Scientist: The target is a bacterial nuclear transport factor 2 family protein.

Target sequence: MSAETPSTEVLRATLEAYFAAIAARDPKRIASVFAEDCEIEDPVGSPIHHGRDGVVGLFASGVAALASHVKITVLAALPSGNSIATHWTMTARGKAGREIEAEGIDVLQVDSQGQIVRAKGYWNASAFRQMLAAN

Starting minibinder: SAIEKLKERFERIVEKYQPKMERLAEEAEEDGDDDAKVIVLAFNYFIKQIEFVFDKYPNDDPETLDEIEELLDAFDDYFD

Structure prediction before any mutation:
């Protein structure tokens, strides 16, 4: 269970798959990047959601429900140990066609198989959802 | 009060869609329909998010009231 520390190459591949799935707005694809017994706290300070169903519910009620288009740009990605911290920006288009922007930091803890076991998002998700819902 | 009116609206939205979501959940389980399961999870998690906003902030915060109203609009519109 003490998994081998994932390689830097594995950490970066997991990060790429994570953001690609989010940009596709596909909650099942997003959840498939996670381990079955994962946790997600997004944003930090909100309730922790457990397992792939928790990941599906979080994203299905968020960007997948509220946005018609999502683009994510990675500004920095810093592997450390079994984790990768990333600074990102996101442009999303609401149903009325208006684009909004968000910025944040995610820290992903990854097992040796490349699956996310814990994710933490540092961003103002409330403001983002409100702006998307209004559009 | 404004917060109590929003809580009543929230309850009405849940009552409006919950029977449909219960039927959809039964169909998803019987048919193994993963797309239907995603919709039901979205419904349940909209509820969890809105409840969290109601619980986290003190009453009468204008920004919180605006956030709740926008979330209720999105909730009602998405499942309509």
């Amino acid at each position: 269970m003490s998994a081998e520390t994932p390689s830097t190459e594995v950490l970066r591949a997991t990060l790429e798959a994570y953001f690609a799935a989010i940009a596709a707005r596909d909650p099942k694809r997003i959840a498939s990047v996670f381990a079955e017994d994962c946790e997600i706290e997004d944003p930090v300070g909100s309730p922790i959601h457990h397992g792939r169903d928790g990941v599906v519910g979080l994203f299905a009620s968020g960007v997948a429900a509220l946005a018609s288009h999502v683009k994510i740009t990675v500004l920095a990605a810093l592997p450390s140990g079994n984790s990768i911290a990333t600074h990102w920006t996101m442009t999303a288009r609401g149903k009325a066609g208006r684009e909004i922007e968000a910025e944040g930091i995610d820290v992903l803890q990854v097992d040796s198989q490349g699956q996310i076991v814990r994710a933490k998002g540092y961003w103002n998700a409330s403001a983002f959802r409100q702006m998307l819902a209004a559009n | 009060s404004a917060i109590e009116k929003l809580k009543e609206r929230f309850e009405r939205i849940v009552e409006k869609y919950q029977p449909k979501m219960e039927r959809l959940a039964e169909e998803a389980e019987e048919d193994g329909d993963d797309d239907a399961k995603v919709i039901v999870l979205a419904f349940n998690y909209f509820i969890k998010q809105i409840e969290f906003v109601f619980d986290k902030y003190p009453n009468d915060d204008p920004e919180t009231l605006d956030e709740i109203e926008e979330l209720l609009d999105a909730f009602d519109d998405y499942f309509d």

All structures and binding effects here are computed, so experiments could tell a different story.

What does Phe46Val do to the binder?

Colleague: It is predicted to be harmless. Phe46, in the binder's second helix, lies against the target's Ser61 and Ala65, while the shorter valine only grazes Ser61. The binder's Gln49 loses its hydrogen bonds to target Ser61 and Arg129, but its Ala42, Tyr45 and Lys48 find new contacts, which may compensate. The starting design remains the parent.

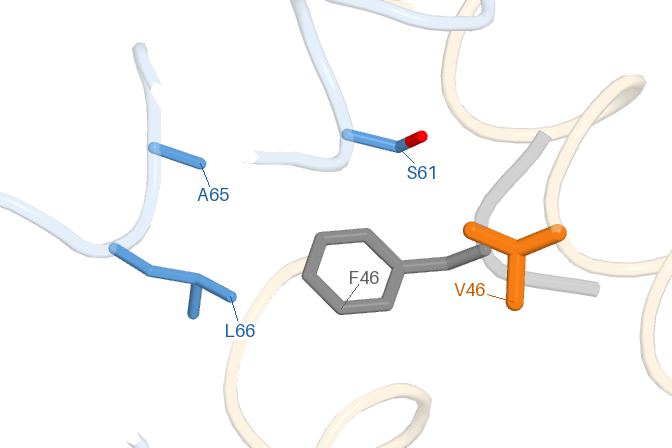
Phe46Val near the target's Ser61, Ala65 and Leu66, with the old side chain in gray, the new one in orange and target residues in blue. These views use one predicted model apiece and draw its polar contacts as dashes; the text goes by what most predictions agree on, which may be fewer bonds.

Scientist: What about Ala42Tyr/Lys56Arg/Leu71His?

Colleague: That mutant is predicted to be very harmful, and we drop it. In the parent, Ala42 sits against target Ala60, the loop residue Lys56 brushes target Gly45, and Leu71 in the third helix leans on target Arg129. The mutant cannot be placed reliably on the target. A tyrosine may be too bulky for the alanine's space, but any of the three mutations could be responsible.

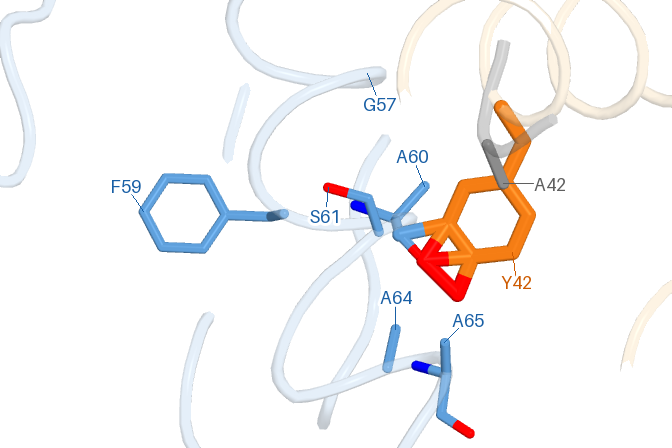
Ala42Tyr beside the target's Gly57, Ala60, Ser61 and Ala64.

Scientist: How does Phe46Trp fare?

Colleague: The prediction is that it's helpful, so it becomes the parent. Tryptophan keeps the contact with target Ser61, though not Ala65. The binder's Tyr45 now meets target Leu58 and Ser61, and its Lys48 reaches target Pro47. The larger ring may settle the helix more favorably, but valine caused similar shifts, including the loss of Gln49's hydrogen bonds, so the contacts don't fully explain the gain.

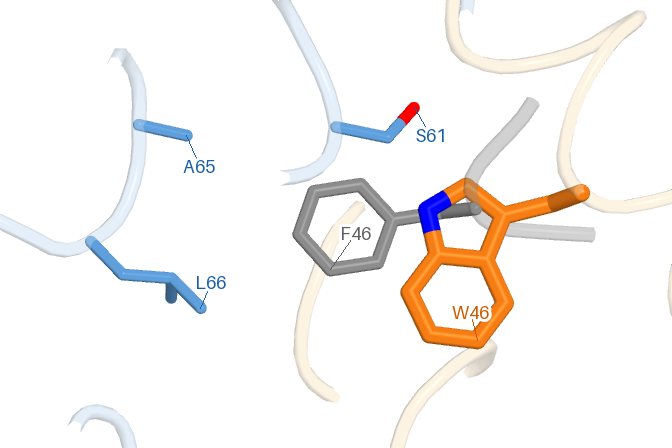
Phe46Trp with the target's Ser61, Ala65 and Leu66.

Scientist: And Asp34Glu/Ala42Gly/Trp46Phe on that parent?

Colleague: Together they are predicted to be strongly harmful, so the parent stays. Glu34 still touches target Lys28 but lacks the salt bridge that aspartate made. Gly42, like alanine, only skims the target, and Phe46 still meets target Ser61. The binder's Lys48 loses its hold on the target loop from Pro47 to His49. Undoing the tryptophan probably costs something, though this mutant can't apportion the damage.

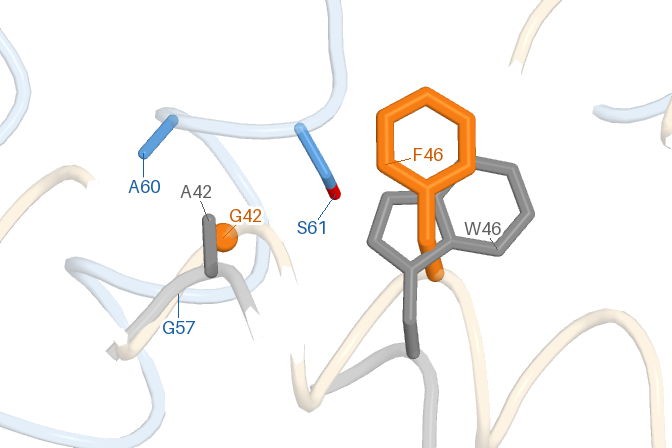
Ala42Gly and Trp46Phe near the target's Gly57, Ala60 and Ser61.

Scientist: What if Ala42Gly is the only mutation?

Colleague: Alone, it is predicted to be harmful, and Ala42 stays. The alanine lightly touches target Gly57, Ala60 and Ser61. Glycine makes a backbone hydrogen bond to Ser61, but the binder's Gln49 loses its bond to target His49, and its Tyr78 leaves Ser61. Glycine favors helices much less than alanine does, so it may loosen the second helix in the middle of the interface.

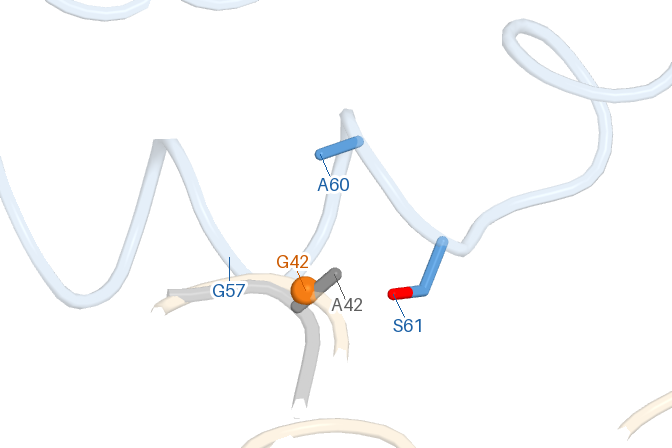
Ala42Gly facing the target's Gly57, Ala60 and Ser61.

Scientist: What happens with Val38Asp?

Colleague: This one is predicted to be severely harmful, and it's discarded. Val38, in the second helix, nestles against the target's Val56 and Lys28. With aspartate, no dependable binding arrangement emerges. The nearby lysine might seem to invite an acid, but the likely problem is stripping water from a charge to put it against a hydrophobic valine.

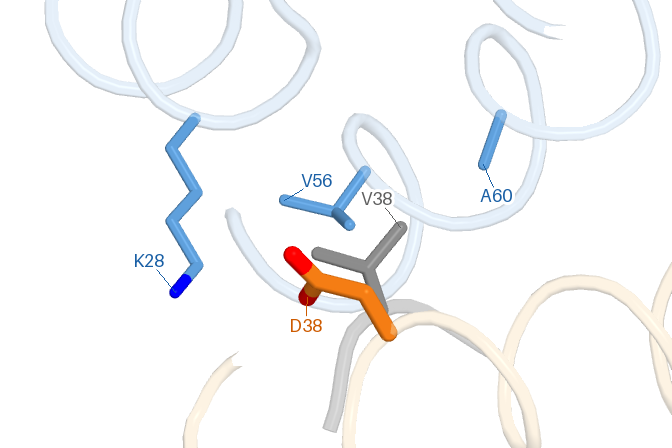
Val38Asp with the target's Lys28, Val56 and Ala60.

Scientist: And next door, Lys37Gly?

Colleague: It is expected to be harmful, so we keep the lysine. Lys37 forms a salt bridge with target Asp53, whereas glycine makes no lasting contact. Both the lost charge pair and a more flexible helix could contribute.

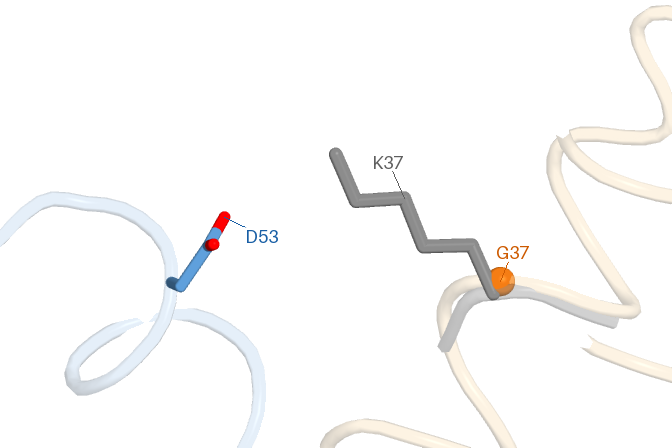
Lys37Gly opposite the target's Asp53.

Scientist: How about Ala42Gly/Tyr45Ala/Gln49Asp?

Colleague: The combination comes out harmless in the prediction, leaving the parent unchanged. Gly42 skims the surface as alanine did. Tyr45 covered target His49, Gly57, Leu58 and Ser61, and alanine retains only Gly57. Asp49 trades glutamine's contacts with target Pro47 and His49 for a salt bridge to Arg129, while the binder's Asp77 pairs with target Lys95. Since Ala42Gly alone was harmful, the other mutations seem to offset it, which suggests the tyrosine ring is dispensable.

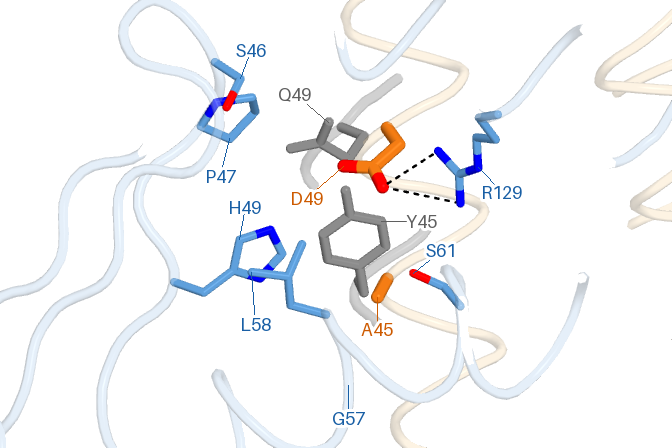
Tyr45Ala and Gln49Asp among the target's Pro47, His49, Gly57, Ser61 and Arg129.

Scientist: What comes of Asp34Glu/Tyr45Ser/Glu70Leu?

Colleague: This mutant is predicted to be helpful, and it's the new parent. Ser45 replaces the ring's broad contact with hydrogen bonds to target His49, Ser61 and the backbone of Gly57. A small hydroxyl group plausibly suits that polar spot. The binder's Gln49 switches its hydrogen bond from target His49 to Ser61. In the third helix, Leu70 rests against target Gln130, where glutamate made a hydrogen bond. Glu34 gives up the salt bridge to target Lys28 and hardly reaches it. We can't credit any one mutation.

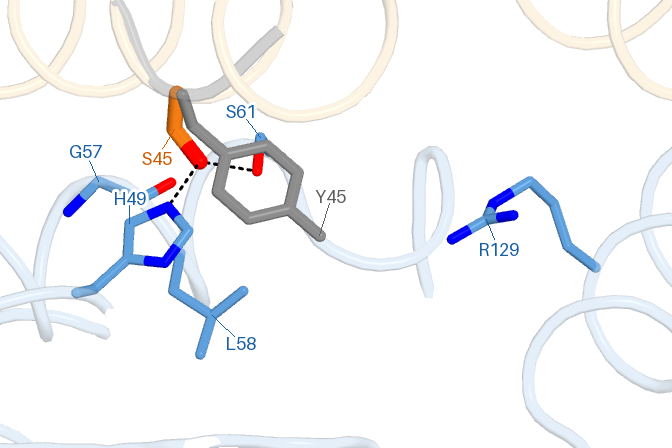
Tyr45Ser surrounded by the target's His49, Gly57, Leu58 and Ser61.

Scientist: What does Ala74Glu do?

Colleague: It is helpful, according to the prediction, and we carry it forward. Ala74, in the third helix, had no persistent contact with the target. Glutamate is long enough to lie against target Leu66 and Arg129, and it forms a salt bridge with the arginine, a likely source of the gain. The binder's Leu70 also reaches Arg129 and its Asp35 pairs with target Lys28, although its Glu67 loses a hydrogen bond to target Ser126.

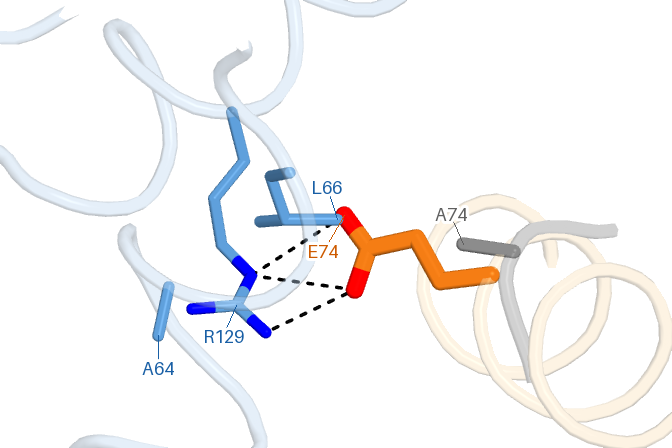
Ala74Glu with the target's Ala64, Leu66 and Arg129.

Scientist: And Lys48Leu/Asn59Pro/Glu67Asp?

Colleague: These are predicted to be helpful as a set, giving us a new parent. Leu48 keeps lysine's contacts with target Pro47 and His49 while giving up a hydrogen bond to the backbone of target Ile48. A nonpolar side chain may suit those rings better. Asp67 hydrogen-bonds to target Ser126, which glutamate was only brushing. Position 59 lies in a binder loop and stays clear of the target, so any effect of proline is presumably indirect, perhaps through stiffening. Their separate contributions are unknown.

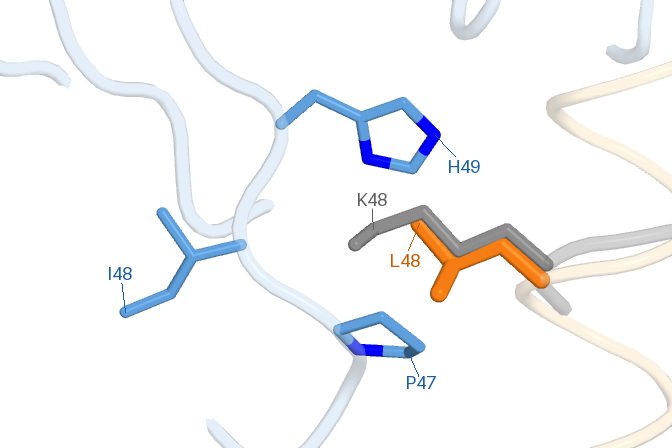
Lys48Leu alongside the target's Pro47, Ile48 and His49.

Scientist: What about Glu51Asn/Phe52His/Phe79Leu?

Colleague: The predicted effect is neutral, so the parent stands. Phe52, in the second helix, covers the target loop at Gly45, Ser46 and Pro47. Histidine keeps the Pro47 contact and adds a hydrogen bond to the Gly45 backbone, perhaps an even trade. Binder positions 51 and 79 don't engage the target before or after.

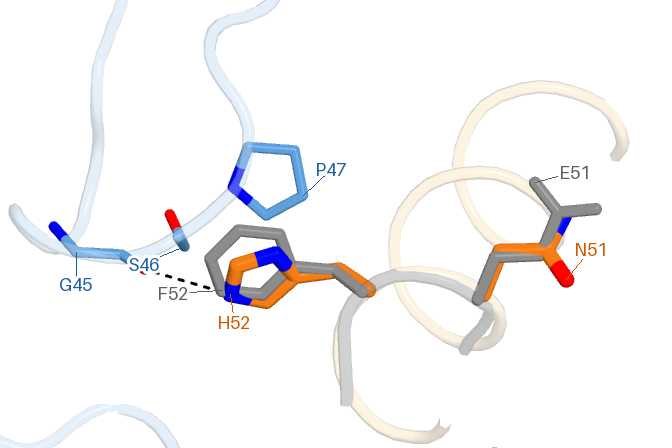
Phe52His and Glu51Asn, with the target's Gly45, Ser46 and Pro47.

Scientist: Does Glu51Asn do anything by itself?

Colleague: It is predicted to be harmless, and we leave it out. Although position 51 is on the second helix, neither side chain holds on to the target, which probably explains why removing the charge matters little.

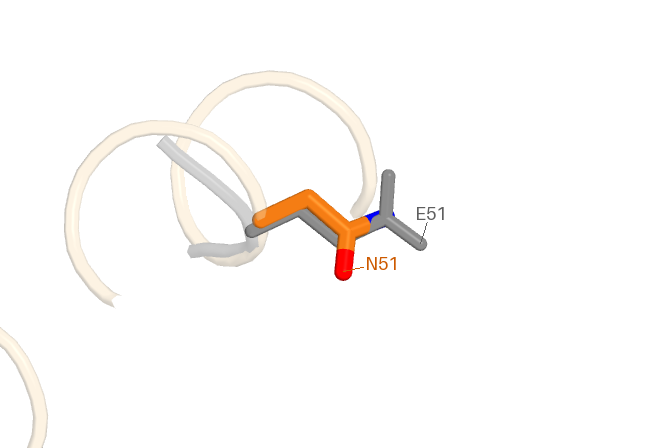
Glu51Asn, with no target residue close enough to be drawn.

Scientist: How does Val38Tyr/Asp66Leu/Leu70Thr turn out?

Colleague: The prediction marks it as harmful, so it isn't kept. Tyr38 retains target Val56 and reaches Pro27 and Ala60, but leaves Lys28. The binder's Leu66 lies against target Gln130, which aspartate only grazed, while Thr70 loses Gln130 and keeps Arg129. The binder's Glu74 loses its salt bridge to that arginine as Asp67 gains one, and its Ala42 comes away from target Ser61. The new contacts apparently don't repay the rearrangement, though the responsible mutation is unclear.

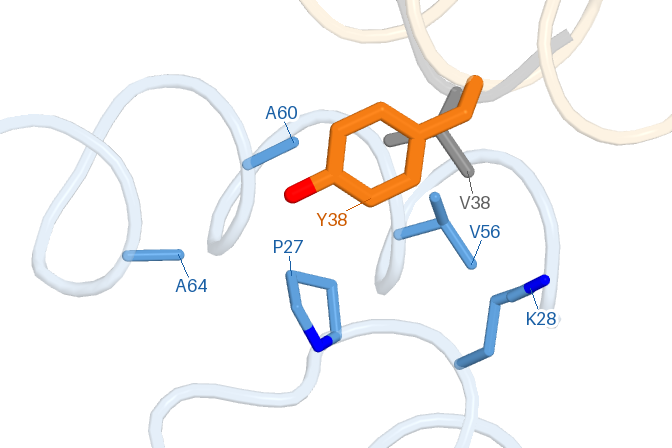
Val38Tyr near the target's Pro27, Lys28, Val56 and Ala60.

Scientist: And Phe52His alone?

Colleague: That is predicted to be harmless, and the parent keeps phenylalanine. Histidine lies against target Ser46 and Pro47 and again hydrogen-bonds to the Gly45 backbone. Either flat ring appears able to cover this loop, with no net reward for the hydrogen bond.

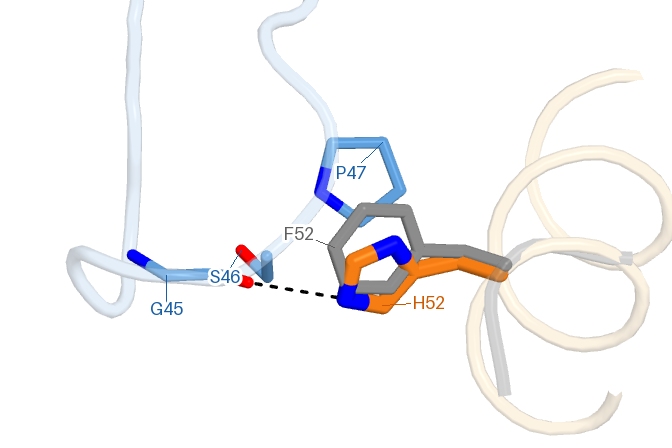
Phe52His against the target's Gly45, Ser46 and Pro47.

Scientist: What does Asp80Ser change?

Colleague: It is expected to be neutral, and it isn't adopted. This is the binder's C-terminal residue, and neither aspartate nor serine makes a stable contact with the target.

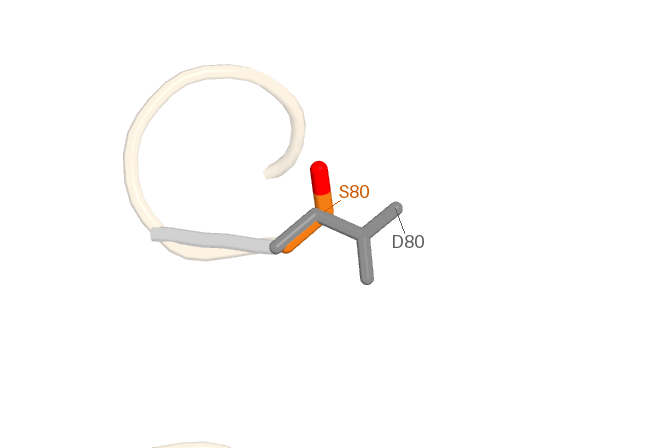
Asp80Ser, with no target residue near enough to show.

Scientist: Which design comes out best overall?

Colleague: The current parent, which carries Asp34Glu/Tyr45Ser/Phe46Trp/Lys48Leu/Asn59Pro/Glu67Asp/Glu70Leu/Ala74Glu. It is predicted to bind far better than the starting design, and its interface is modelled with confidence.

Final sequence: SAIEKLKERFERIVEKYQPKMERLAEEAEEDGDEDAKVIVLAFNSWILQIEFVFDKYPPDDPETLDDIELLLDEFDDYFD

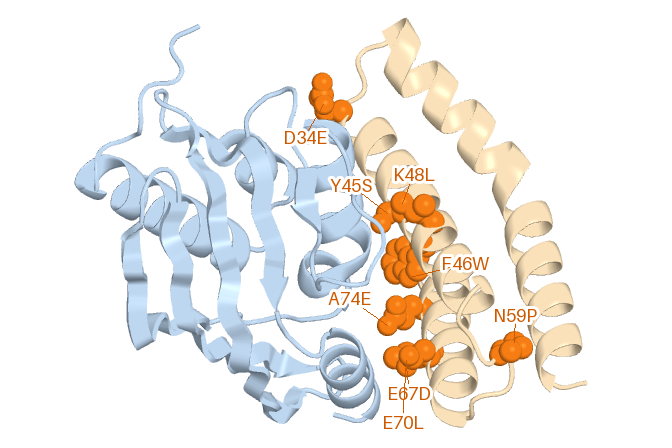
The whole final complex, with the target in pale blue, the binder in pale orange and side chains that differ from the start as orange spheres.

Scientist: So what does this target want from a binder?

Colleague: The predictions favor an interface carried by the second helix and supported by the third. Binder position 37 wants a positive charge for target Asp53, and Val38 and Leu41 supply nonpolar contact with target Val56. Facing the target's stretch from Gly57 to Ser61, the favored binder residues are alanine at 42 and tryptophan at 46, with serine at 45 and glutamine at 49 providing hydrogen bonds. Against the target loop from Gly45 to His49, the best design has leucine at 48 and a ring at 52, where histidine does about as well as phenylalanine.

On the third helix, the clearest predicted gain is glutamate at 74, paired with target Arg129. The binder's Leu70 and Leu71 lie against that arginine, its Asp67 bonds to target Ser126, and its Tyr78 covers target Ala65. Ser45, Leu48, Asp67 and Leu70 arrived with other mutations, so their individual value is less certain.

The predictions argue against aspartate at 38 and against glycine at 37 or, on its own, at 42. Tyrosine at 38 or 42 is suspect, though it appears only in combinations. The mutations at 51 and 80, which don't engage the target, offer no predicted benefit.